# Tuning a minibinder against precorrin-2 dehydrogenase

We began with a 72-residue minibinder that laid its strands and a long loop against a largely helical surface of precorrin-2 dehydrogenase.

Target sequence: MAYFPFFVDIEGKRCLIAGGGTVAFRKALTLMDYGPDIVIVAPRVIPEMERLIKESRGKLTWRRREVKETDLATMDFVIAGTSDEEVNRRISNWCRERRIPVNVADQQEECSFIFPALIKDGDITVGISTGGNSPALARYLKKQLKDAIPKGLGSLAKQLGSYRDMVREKVDSLPVRRSIFRAMTEEGIRQGGFSGEQAEELIERMLAEHEK

Starting design: DKVRVKERTIEVDGKEYTVTEIYFEDDSPYDYYDDVVLEVTDSDGNVFYFYVDEDDDNVEEVAERRIRRRLR

Folding the sequences together gives this model.
Amino acid sequence: MAYFPFFVDIEGKRCLIAGGGTVAFRKALTLMDYGPDIVIVAPRVIPEMERLIKESRGKLTWRRREVKETDLATMDFVIAGTSDEEVNRRISNWCRERRIPVNVADQQEECSFIFPALIKDGDITVGISTGGNSPALARYLKKQLKDAIPKGLGSLAKQLGSYRDMVREKVDSLPVRRSIFRAMTEEGIRQGGFSGEQAEELIERMLAEHEK
Amino acid sequence: DKVRVKERTIEVDGKEYTVTEIYFEDDSPYDYYDDVVLEVTDSDGNVFYFYVDEDDDNVEEVAERRIRRRLR
């Protein structure tokens, strides 16, 4: 199996989660930060899931019953997260017949996509996978990478993004733009970000240097 | 299975919140193990959840940061 790390926009996509236990809850909570519409299908859910559904303001809805094949209609992706391995495999087979991406809890060979270990700082996202070989190694790598990443880079990324239009307005030359963006990134990392005044001063300085 | 750790109360911008740590026991060798979930209840009884890395984060500081972010 080869899991290529696409970053996929799932905002507004429809997700079916079969199951109402802790596995289903954890996966629902992971996905909610990314804005899909989630349908939970289970006869019962843990209290935490029930509260999550209530507080979701409609992003999570609950079909209080066993999962049916017809539940796959209109779904963009599926999570088979019941405690019953046979039910999960049946869901997986339904998904494969329809070419719907499926994640099957604790059955990696049945998955067409996986949940990686995640580091997130603002818009910066790092996904870590060991191909299902070792969750403990993935945890170790997450810890090492998180410790190695300077604090505040998410805020810096947002600052750098906010100045892109200004630089494009002031500079026609692509190589000069690239030099300016690189210098802004380097300076922002060195000093832990900048004020708006500092950013404008840097851009003006870089423009003067390149006009020479 | 899950383990709920003792509730604590914090104050953020003049409002009181109840924060509970939830640790999930993983029955699968393939699942990711290092997530802790915070359950936060505001003074009006609204409940929300978010992940916290187990690794040395101060729960109160994380909760305070996430509460402020949610209020924006």

The binder's F24, V37, Y49 and Y51 covered the target helix bearing F25, R26 and L29. Its loop residues Y32 and Y33 reached target R139, while D53 and D55 paired with target K146 and K143. All structures and effects here were computed, with each predicted interface assessed and nothing measured. Each step altered the reference, meaning the best design so far.

## D31Y + D34T

These loop changes were expected to reduce affinity. Both aspartates had only grazed the target; Y31 found no stable partner, and T34 merely brushed target R139. The binder shifted, and its Y32 left target A117, R139 and K142. Removing negative charge beside a basic surface may have hurt.

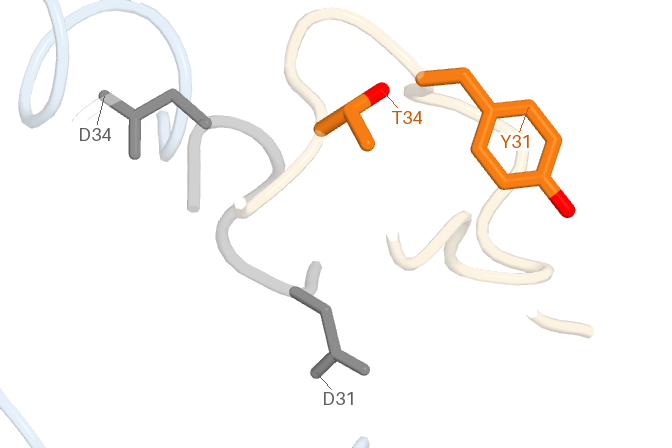
D31Y + D34T, with the old binder overlaid on the new pose and old side chains gray, new ones orange and no target residue (otherwise blue) near enough to draw. Here and below, any dashes link polar atoms that lie close in one sampled model; the discussion ignores those that don't recur across predictions.

## D31E + N46G

Predicted affinity held steady. The longer E31 formed a salt bridge with target K27 and a hydrogen bond to N103, while strand position 46 still just skimmed target E55. The new bonds brought no net benefit, so the reference stayed.

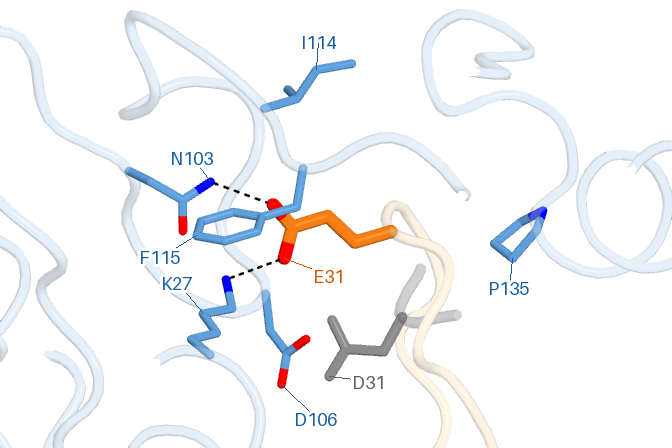
D31E beside target K27, N103, I114 and F115.

## Y32Q + D53R

A large reduction in affinity was expected here. Q32 rested against target P135, giving up the tyrosine's contacts with A117, R139 and K142. Reversing the charge at loop position 53 traded target K146 for target D33, and binder Y33 lost its backbone bond to R139. Either change could have been responsible.

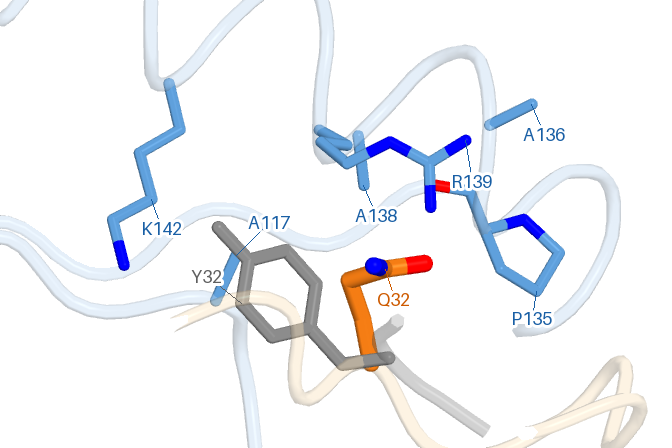
Y32Q near target A117, P135, R139 and K142.

## Y32P

This change was expected to leave affinity much as it was, and was not kept. Proline nestled among target P116, A117, P135 and A138, suggesting that a compact nonpolar ring could stand in for tyrosine here.

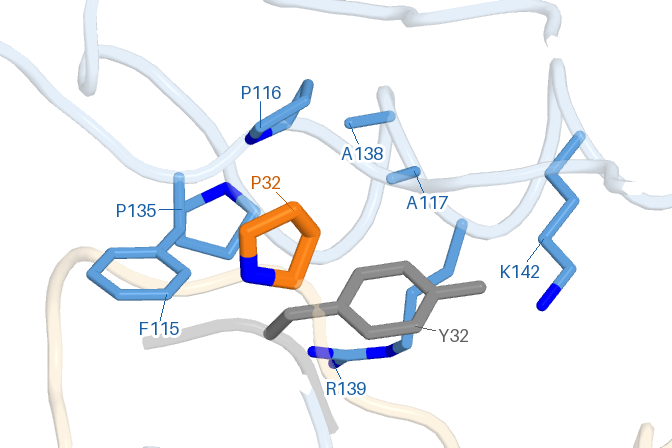
Y32P among target P116, A117, P135 and A138.

## I22T + R66H

The pair was predicted to reduce affinity. Strand residue I22 and helix residue R66 had only brushed target E48 and D33, and their replacements made no lasting contact. Binder K2 came near the like-charged target R51, and Y33 lost its bond to R139, so the cost may have been indirect.

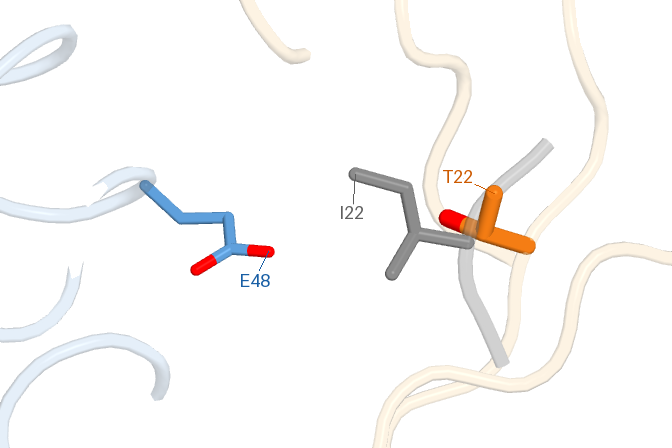
I22T beside target E48.

## S28P + Y51P

Little difference in affinity was expected. Loop position 28 gave up its hydrogen bond to target D106. Strand position 51 lost its bonds to target R26 and T30, keeping only L29. The binder shifted, bringing its P29 against target V23 and K27, perhaps in compensation. The reference stood.

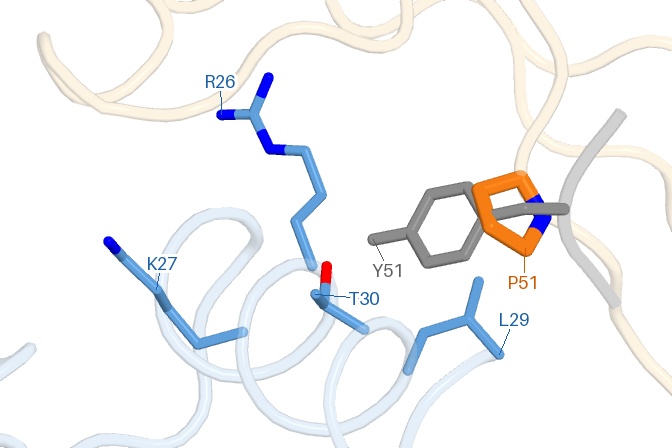
Y51P near target R26, K27, L29 and T30.

## S28P + N46H

Together these were expected to enhance affinity, and they became the reference. P28 again dropped the bond to target D106, but H46 lay against target E55 and hydrogen-bonded to it, where asparagine had hardly reached. Binder Y30 also bonded to the backbone of target Q108. A stiffer loop, the histidine contact, or both may have helped.

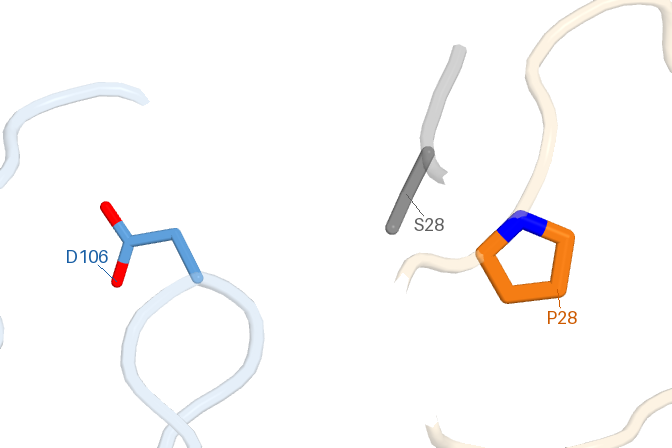
S28P beside target D106.

## V47A + Y49F

Predicted affinity rose again, and both strand changes were carried forward. A47 lost valine's contact with target R51 but retained the backbone bond to E55. F49 shed the tyrosine's bond to R51 while staying against target F25, L29, R51 and L52, a largely greasy patch suited to phenylalanine. Elsewhere, binder D26 paired with target R26 and Y33 bonded to the backbone of target F115, while K2 and R4 left target E48.

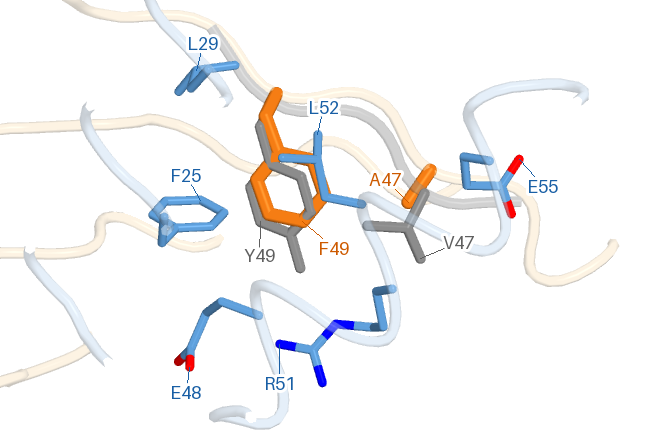
V47A + Y49F against target F25, L29, R51, L52 and E55.

## Y30F

Removing this loop hydroxyl was expected to enhance affinity, giving a new reference. Tyrosine had bonded to the backbone of target V104 and touched A105, Q108 and I114; phenylalanine settled against Q108, C111 and I114. The nonpolar fit apparently outweighed the lost hydrogen bond.

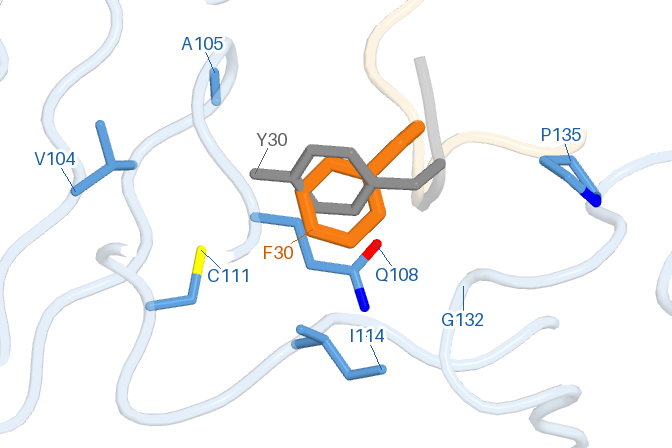
Y30F among target V104, A105, Q108, C111 and I114.

## P29K + Y32P

These changes were expected to reduce affinity sharply. K29 abandoned proline's seat on target V23 and K27, and P32 left target R26, hardly reaching F115 and P116. Binder F30 also lost target C111 and I114. Y32P had been tolerated earlier, which cast suspicion on the lysine, although the loop now sat differently.

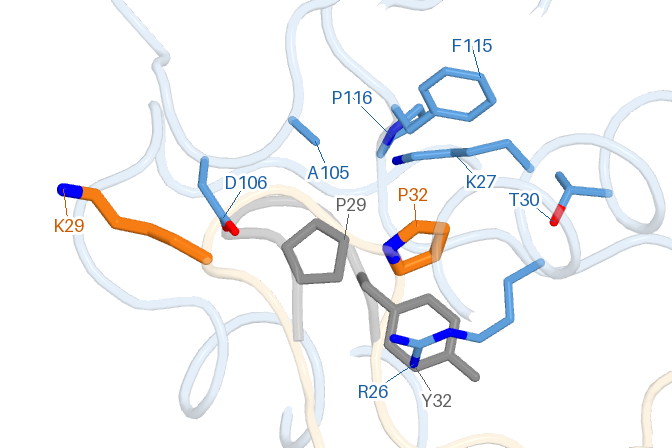
P29K + Y32P near target R26, K27, D106, F115 and P116.

## D27E + D35Q

No real change in affinity was predicted, and neither was retained. Loop position 27 remained on the fringe of target R26. Q35 leaned on target R139 in place of forming a salt bridge, suggesting that this charge pair was dispensable.

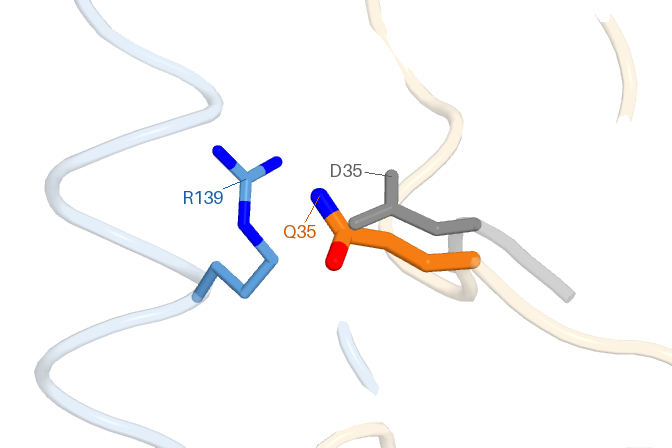
D35Q beside target R139.

## Y33D

On its own, this change was expected to reduce affinity. The loop tyrosine had lain against target P116, A117, P135 and A138 and bonded to the F115 backbone. Aspartate only skimmed P135, A136 and R139, and binder F30 and D31 lost contacts too. A short, charged side chain probably could not fill this nonpolar pocket.

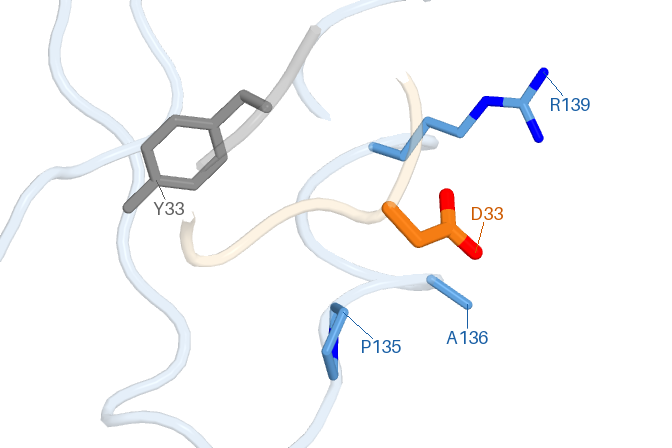
Y33D near target P135, A136 and R139, with the old binder overlaid on the new pose.

## D35Q + A47S

Affinity was expected to stay about level, leaving the reference in place. Q35 lost steady contact with target R139. S47, still small, preserved the backbone bond to target E55, which binder H46 also engaged.

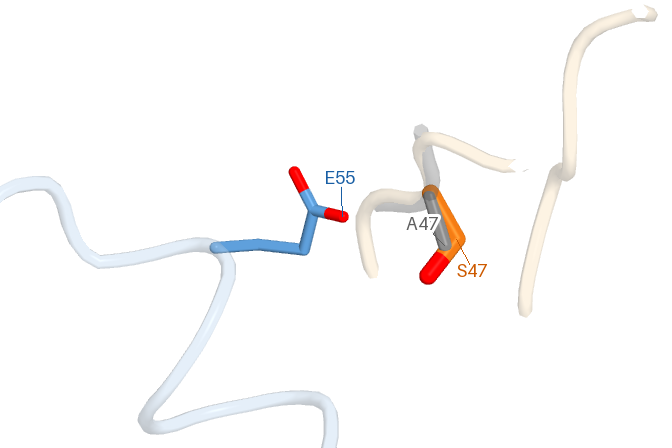
A47S beside target E55.

## A47V

Restoring valine was predicted to reduce affinity. It pressed against target E55, but the backbone hydrogen bond disappeared. Valine had allowed that bond in an earlier design, so its branched bulk seemed to fit poorly in the current arrangement specifically.

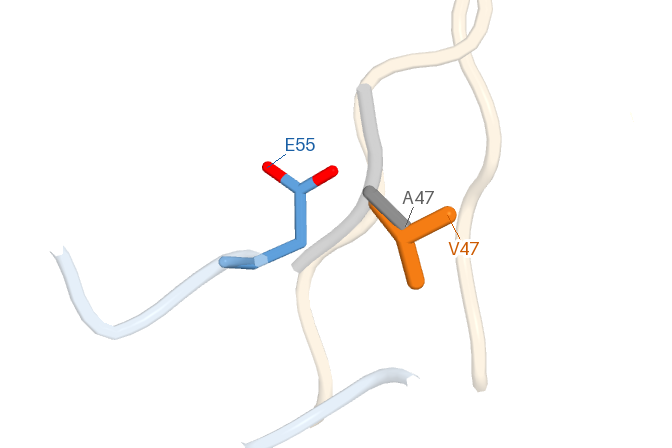
A47V beside target E55.

## P29K + A47S

A reduction in affinity was expected from this combination. K29 moved from target V23 and K27 to A105 and D106, and S47 lost the bond to target E55. Binder F30 again left target C111 and I114. That loss recurred with the lysine, suggesting that proline helped position the loop.

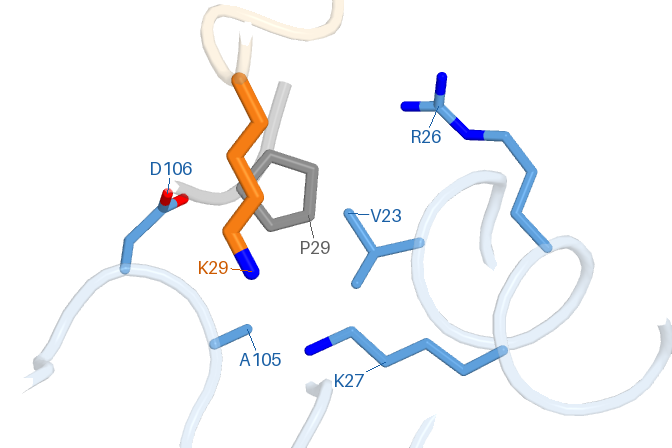
P29K near target V23, K27, A105 and D106.

## Y51S + E54Q

Predicted affinity was essentially unchanged, so the reference remained. S51 lost the tyrosine's bonds to target R26 and T30 and only grazed L29, while loop position 54 lost a faint contact with target R139. The contacts did not explain why giving up so much cost so little.

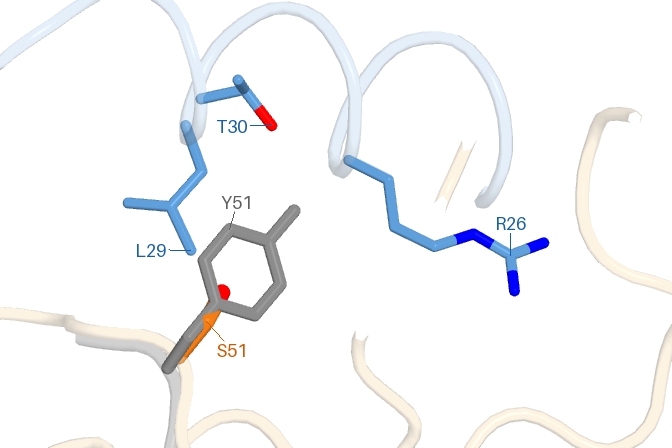
Y51S near target R26, L29 and T30.

## D31Q + F49W

This pair was expected to reduce affinity greatly. Q31 kept the bond to target N103 but lost the K27 salt bridge and the contacts with I114 and F115. The larger W49 left target F25 and E48 and reached E55. Lost charge, excess bulk, or both could have been the cause.

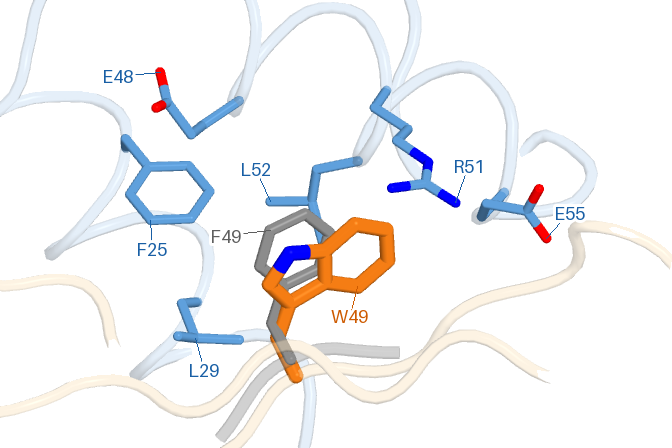
F49W among target F25, L29, E48, R51, L52 and E55.

## The resulting design

The best design carried S28P + Y30F + N46H + V47A + Y49F. It had a confidently predicted interface and was expected to bind far more strongly than the start.

Final sequence: DKVRVKERTIEVDGKEYTVTEIYFEDDPPFDYYDDVVLEVTDSDGHAFFFYVDEDDDNVEEVAERRIRRRLR

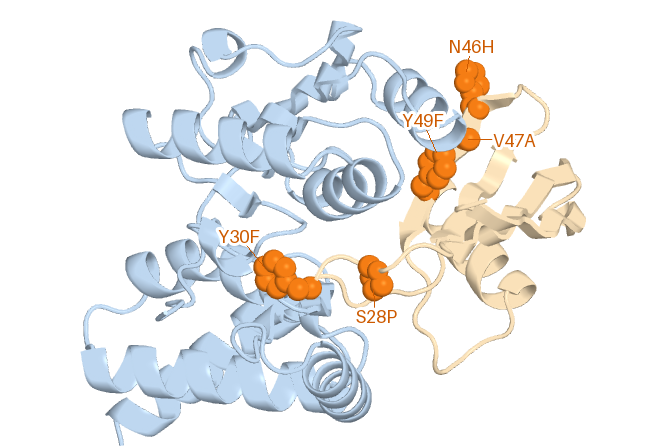
The final complex, with the target pale blue, the binder pale orange and the changed side chains as orange spheres.

## What this target wants

The predictions favored aromatic rings on the target's nonpolar patches: binder F30 against C111 and I114, Y33 in the pocket around P116 and P135, and F49 over F25, L29 and L52. With less certainty, because these were changed in pairs, they favored proline at binder position 29 and an acid at 31, facing target K27. Position 47 preferred a small side chain that allowed its backbone to bond to target E55. The best design also held P28 and H46, and paired D53 and D55 with target lysines, though none was tested alone.

Binder positions 35 and 51 appeared forgiving, despite their visible bonds. The predictions argued against aspartate at 33 and valine at 47 and, more tentatively, against lysine at 29, arginine at 53, tryptophan at 49 and removing the charge at 31.